The target is YdaS, the antitoxin of the YdaST toxin-antitoxin system of Enterobacteriaceae.

Target sequence: MTLEDDKKAALKLAGHALYGERWQTELGRELGLSDGRRIRQWLSGDRNIPEGVMKDISRLLAEKKLEIERVIAGFPQIPD

Starting nanobody, numbered sequentially along the chain: QVQLVESGGGLVQAGGSLRLSCAASGSGSSINIMGWYRQAPGKQRELVATILRSGDPTYADSVKGRFTISRDNAKNTVYLQMNSLKPEDTAVYYCRHITLEDYRLRFYWGQGTQVTVSS

Every structure and effect reported here came from computational prediction, and none was measured.

## Mutant 1: Y103Q

Y103Q, in the binder's CDR3, was predicted to bind far more weakly than the starting design, which served as the parent. The tyrosine had rested against target L61, K64 and K65. The mutant could not be placed reliably, perhaps because glutamine lacks a broad ring to cover the leucine and the lysines' hydrocarbon stems.

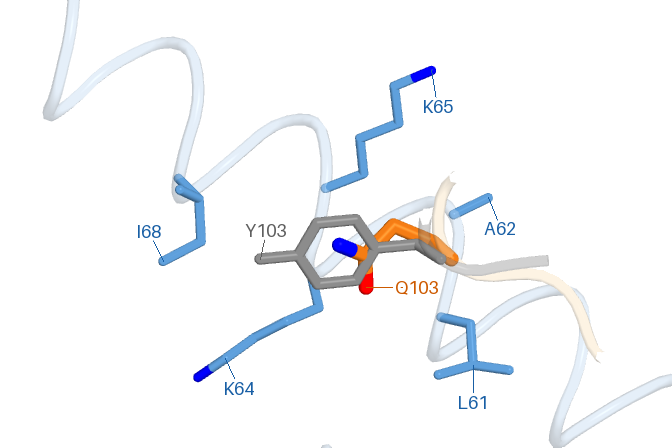
Y103Q laid onto the parent's pose near target L61, K64 and K65, with the old side chain gray, the new one orange and target residues blue. Only one of the repeated predictions is pictured each time, with dashes for its possible hydrogen bonds; only those that persist from model to model count as bonds in the text.

## Mutant 2: F107R

With F107R in CDR3, computed binding went down sharply. The phenylalanine had covered target A10, and the mutant had no dependable pose. An alanine's methyl group offers a charged arginine little, which may explain the loss.

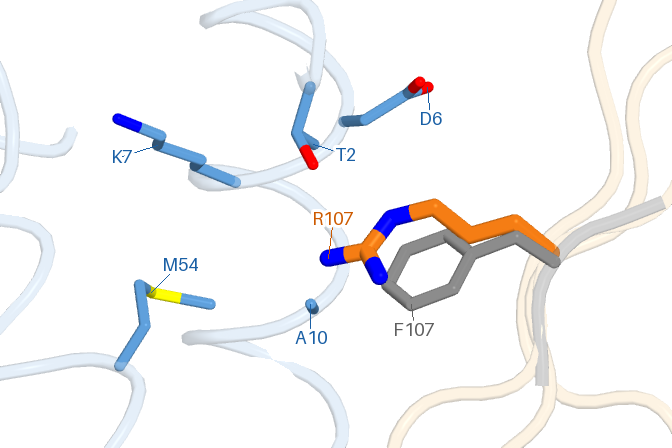
F107R laid onto the parent's pose near target D6, K7 and A10.

## Mutant 3: I98V and L100Q

Together, the CDR3 changes I98V and L100Q decreased predicted affinity. Binder I98 had touched target D6, while L100 lay against target L13 and L61. Shortening one side chain and making the other polar probably weakened the nonpolar contact, but the pose was uncertain and their effects could not be separated.

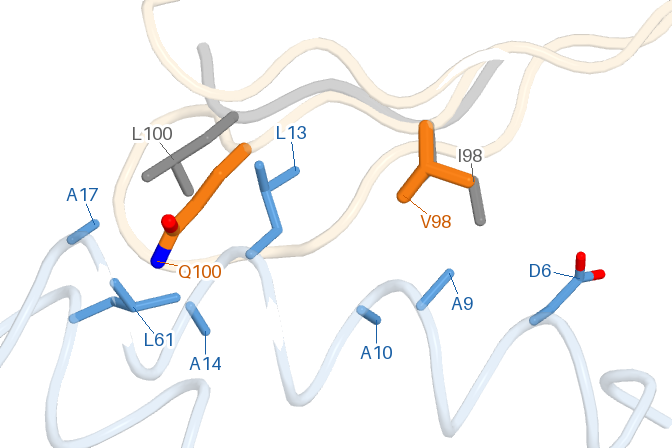
I98V and L100Q laid onto the parent's pose near target D6, L13 and L61.

## Mutant 4: I98L

I98L was predicted to be very harmful. The isoleucine had sat against target D6, and with leucine no reliable pose emerged. The two are equal in size and similarly hydrophobic, so the position of the branch appeared to matter.

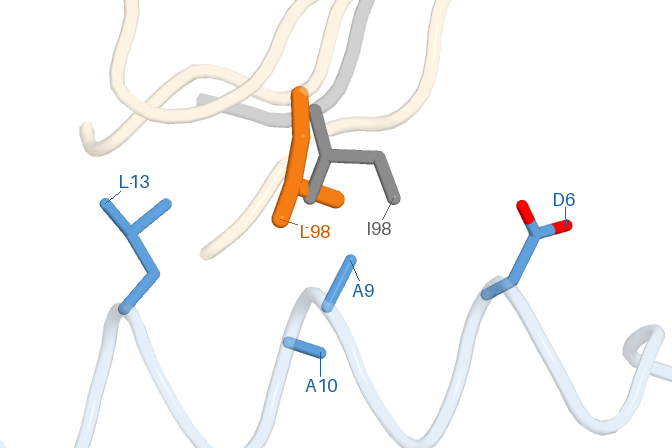
I98L laid onto the parent's pose near target D6, A9, A10 and L13.

## Mutant 5: I98L and T99P

Combining I98L with T99P in CDR3 also gave much weaker predicted binding, and an unresolved pose. Binder T99 had only grazed target L13. Proline restricts a loop's backbone, but I98L alone had already caused a large loss, so the proline could only be said not to rescue it.

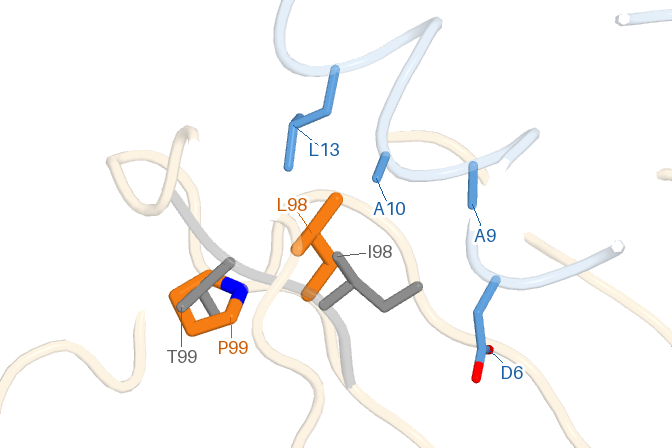
I98L and T99P laid onto the parent's pose near target D6 and L13.

## Mutant 6: N32S

N32S, in CDR1, was predicted to be harmless but no help, and was not kept. Asparagine and serine both just brushed target L13, consistent with a peripheral position where either small polar residue would do.

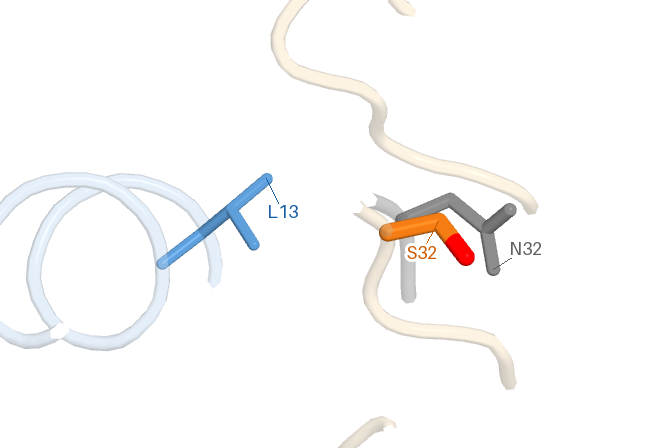
N32S beside target L13.

## Mutant 7: L100F and F107G

Predicted affinity decreased steeply with L100F and F107G, and the mutant's placement was uncertain. Glycine removed the ring that had covered target A10, while phenylalanine added bulk where leucine had met target L13 and L61. Either change could have been responsible.

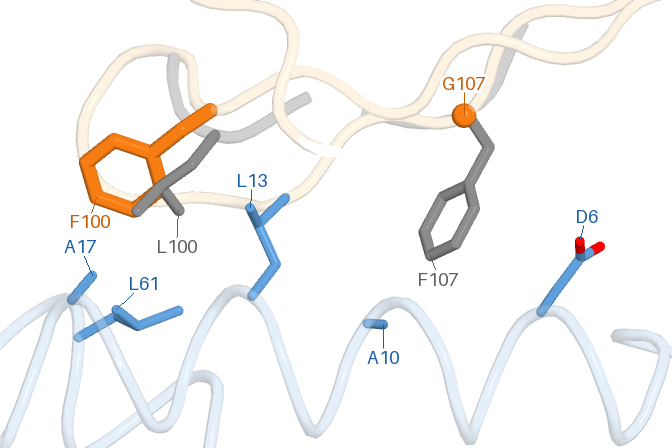
L100F and F107G laid onto the parent's pose near target A10, L13 and L61.

## Mutant 8: L100T

The L100T mutant was predicted to bind much more weakly. No trustworthy pose replaced the parent's contacts with target L13 and L61. Threonine is shorter than leucine and carries a hydroxyl, so it probably suited this greasy patch poorly.

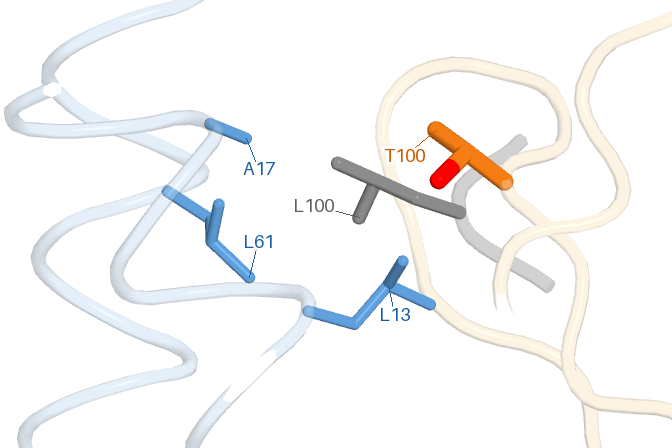
L100T laid onto the parent's pose near target L13, A17 and L61.

## Mutant 9: T58D and Y103F

With T58D in CDR2 and Y103F in CDR3, computed binding went up, and this mutant became the parent. Binder T58 had made no consistent contact, whereas D58 formed a salt bridge with target K12. F103 kept the ring against target K64 and K65 and traded L61 for I68. Elsewhere, binder F107 gained contact with target D6, and binder L105 lost target L61. The new charge pair, the more hydrophobic ring or both may have helped.

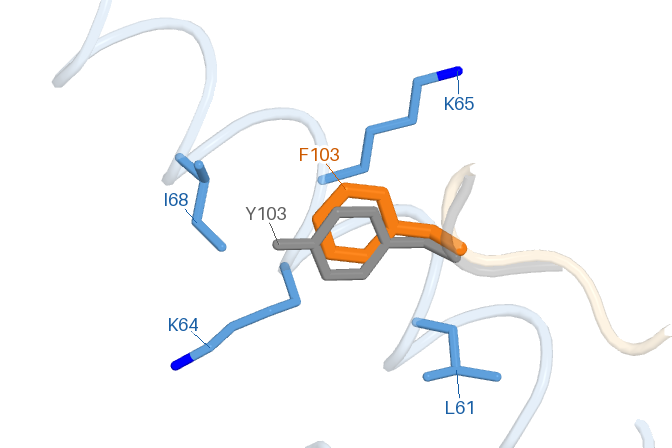
Y103F among target L61, K64, K65 and I68.

## Mutant 10: I98P

I98P was predicted to be strongly harmful. In the new parent, the isoleucine leaned on target L13. Proline would shorten that reach and constrain CDR3, which may be why the mutant found no settled pose.

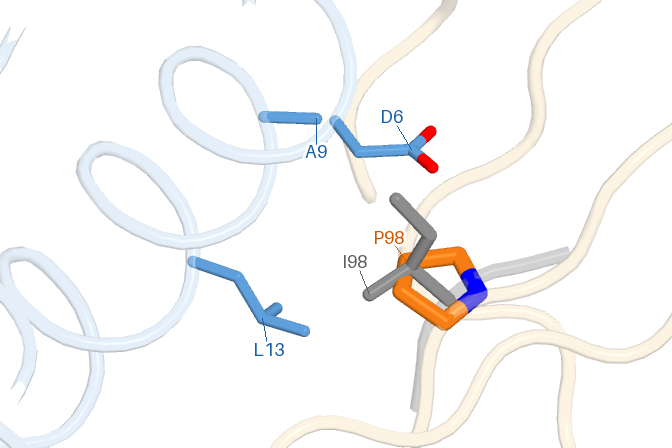
I98P laid onto the parent's pose near target D6, A9 and L13.

## Mutant 11: R96L and I98A

The CDR3 pair R96L and I98A lowered predicted affinity. Leucine could not maintain the arginine's salt bridge with target D6, and alanine removed most of the side chain that had met target L13. The pose was doubtful, and neither change could be blamed alone.

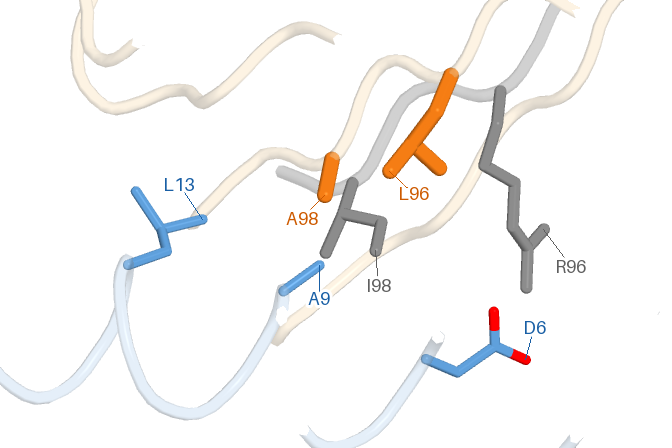
R96L and I98A near target D6, A9 and L13.

## Mutant 12: D102M

Computed binding fell a long way with D102M in CDR3. The aspartate had formed a salt bridge with target K65, which uncharged methionine cannot do. Although the mutant's pose was unreliable, the result suggested that this charge pair mattered.

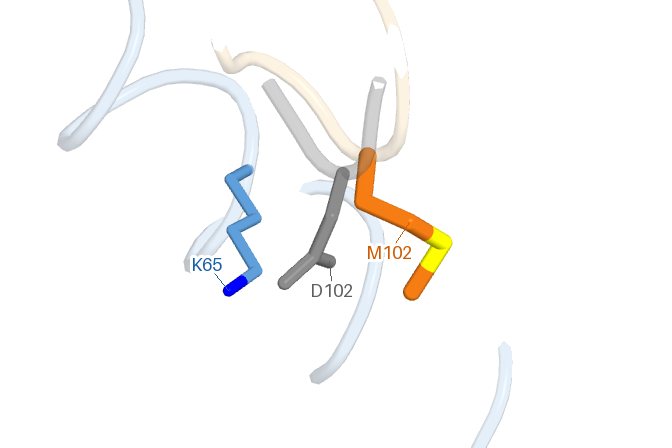
D102M beside target K65.

## Mutant 13: D58G and R96S

D58G with R96S was predicted to bind far more weakly and left no convincing pose. Two salt bridges were removed at once, from binder D58 to target K12 and from binder R96 to target D6. Lost charge pairing was a plausible cause, though each bridge's share was unknown.

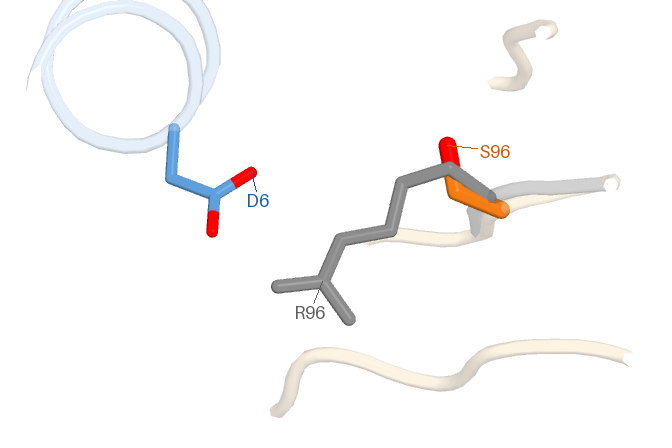
R96S laid onto the parent's pose beside target D6.

## Mutant 14: L52T

L52T, in CDR2, was predicted to bind more tightly and was carried forward into the parent. The leucine had only skimmed target K12 and H16, and threonine made no lasting contact, while binder I98 regained contact with target D6. A smaller, more polar residue at this edge may have let the binder settle better, but the contacts did not clearly explain the gain.

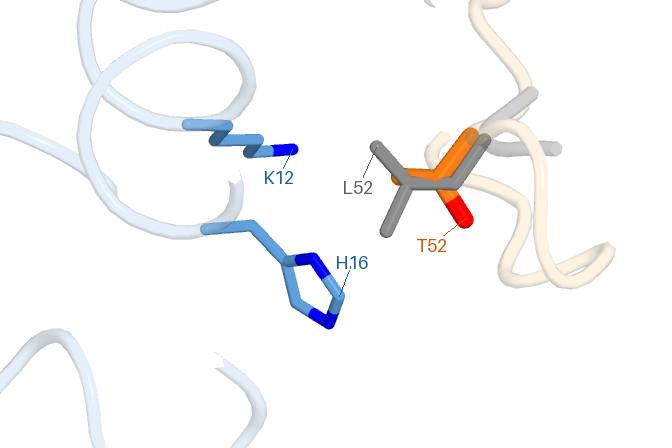
L52T near target K12 and H16.

## Mutant 15: L105T

Predicted affinity decreased greatly with L105T in CDR3. The leucine had lightly touched target A10 and L13. Threonine sat more firmly against A10, and binder I98 gained target A9, so the contacts did not account for the loss. Leucine may have shielded the nonpolar surface or supported the loop's shape.

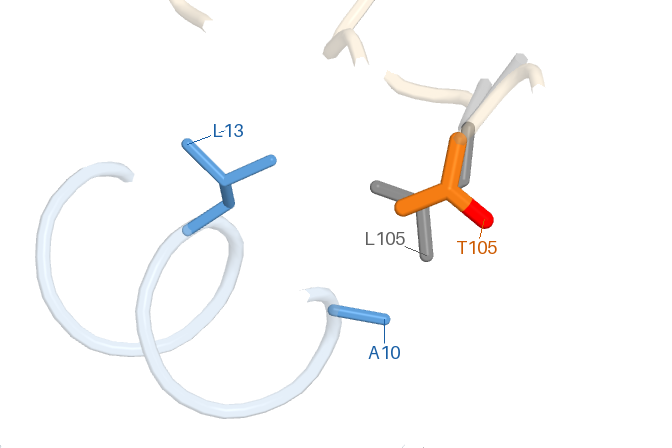
L105T near target A10 and L13.

## Mutant 16: I33L and F103N

I33L in CDR1, together with F103N, was predicted to be very harmful, and the pose became uncertain. Binder I33 had nestled against target A9, K12 and L13, and F103 against target K64, K65 and I68. Losing the ring echoed Y103Q, but the altered branching at 33 could also have contributed.

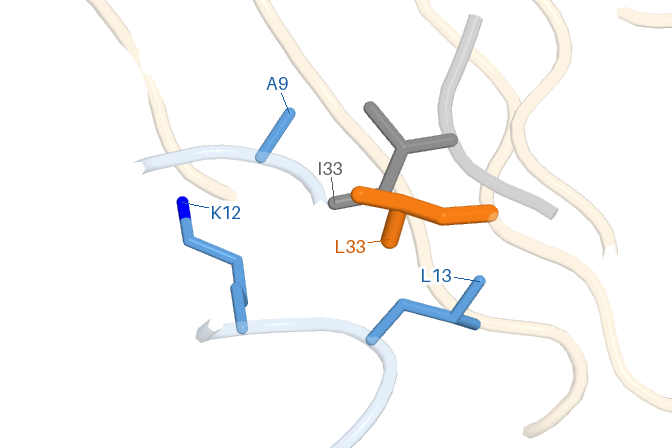
I33L near target A9, K12 and L13.

## Mutant 17: I98V

I98V on its own sent computed binding far down. Valine lost the isoleucine's contact with target D6 and made only glancing contact with target A9 and L13. Binder L100 and L105 gained target L13 and A10 respectively, without making up the loss. Valine keeps isoleucine's branch point, so the extra carbon appeared to matter too.

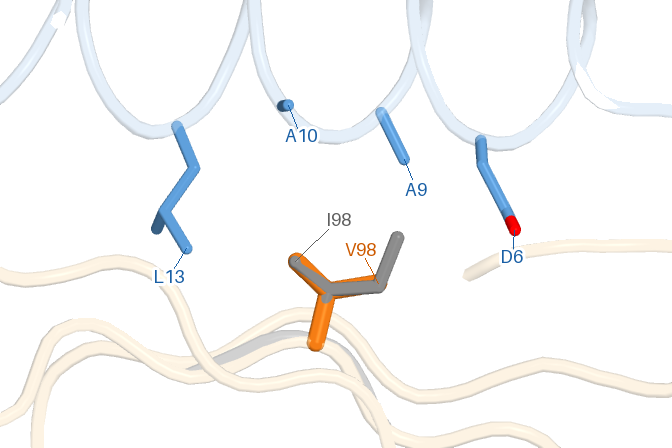
I98V near target D6, A9, A10 and L13.

## Mutant 18: F107R

On this later parent, F107R was again predicted to bind much more weakly, with no reliable pose. The phenylalanine here lay against target D6. Arginine might in principle pair with that aspartate, but binder R96 already did, and the ring's nonpolar surface was probably worth more than a second positive charge.

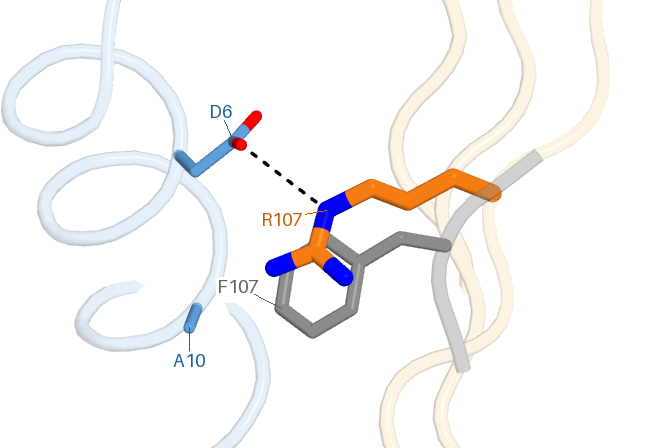
F107R laid onto the parent's pose near target D6 and A10.

## Mutant 19: L100I

L100I increased predicted affinity and was kept. The leucine had contacted target L61, whereas isoleucine lay against target L13 and A14. Binder I98 also gained target A10 and L13, and binder L105 gained A10. Shifting the branch while staying hydrophobic, unlike L100T, seemed to seat CDR3 more snugly on this helix.

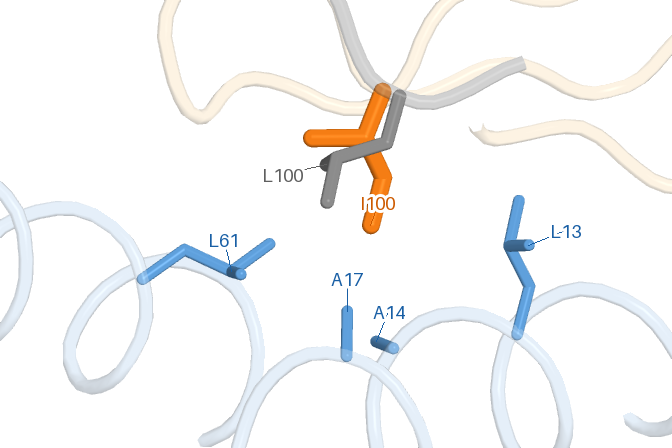
L100I among target L13, A14, A17 and L61.

## The final design

The best design carried L52T, T58D, L100I and Y103F. It was predicted to bind far more tightly than the start, with moderate confidence in the modelled interface.

Final sequence: QVQLVESGGGLVQAGGSLRLSCAASGSGSSINIMGWYRQAPGKQRELVATITRSGDPDYADSVKGRFTISRDNAKNTVYLQMNSLKPEDTAVYYCRHITIEDFRLRFYWGQGTQVTVSS

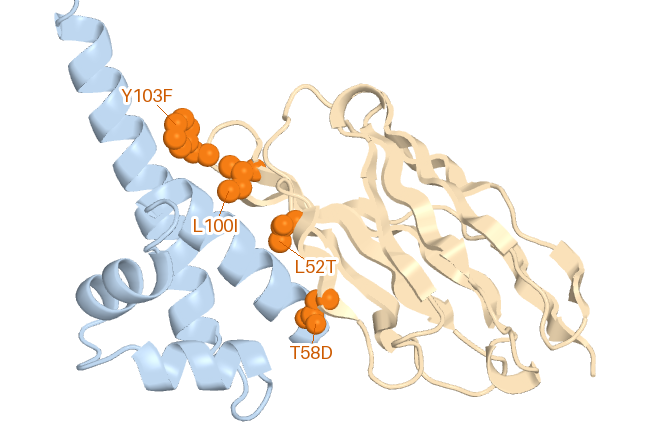
The final complex, with the target pale blue, the binder pale orange and side chains that differ from the start shown as orange spheres.

## What the target wants

The predictions favored aliphatic side chains over the helical patch at target A9, A10, L13 and A14, supplied by binder I31, I33, I98, I100 and L105. Shape mattered as well as hydrophobicity: every mutant that replaced I98 had weaker predicted binding, and isoleucine was the best residue tried at 100. Aromatic rings were favored at binder 107, over target A10, and at 103, against target K64, K65 and I68.

Around that patch, the predictions favored an acid at binder 102 for target K65 and arginine at 96 for target D6, though R96 was never changed alone. Framework Y37 and L47, both untested, contacted target D5, and Y37 also hydrogen-bonded to D6. Binder D58 was less certain, since it arrived with Y103F and its bridge to target K12 was not among the final contacts. Small polar residues suited the peripheral binder positions 32 and 52.

The changes to avoid, on these predictions, were replacing I98, putting polar or charged residues at binder 100, 103, 105 or 107, and removing the charges that paired with target D6 and K65.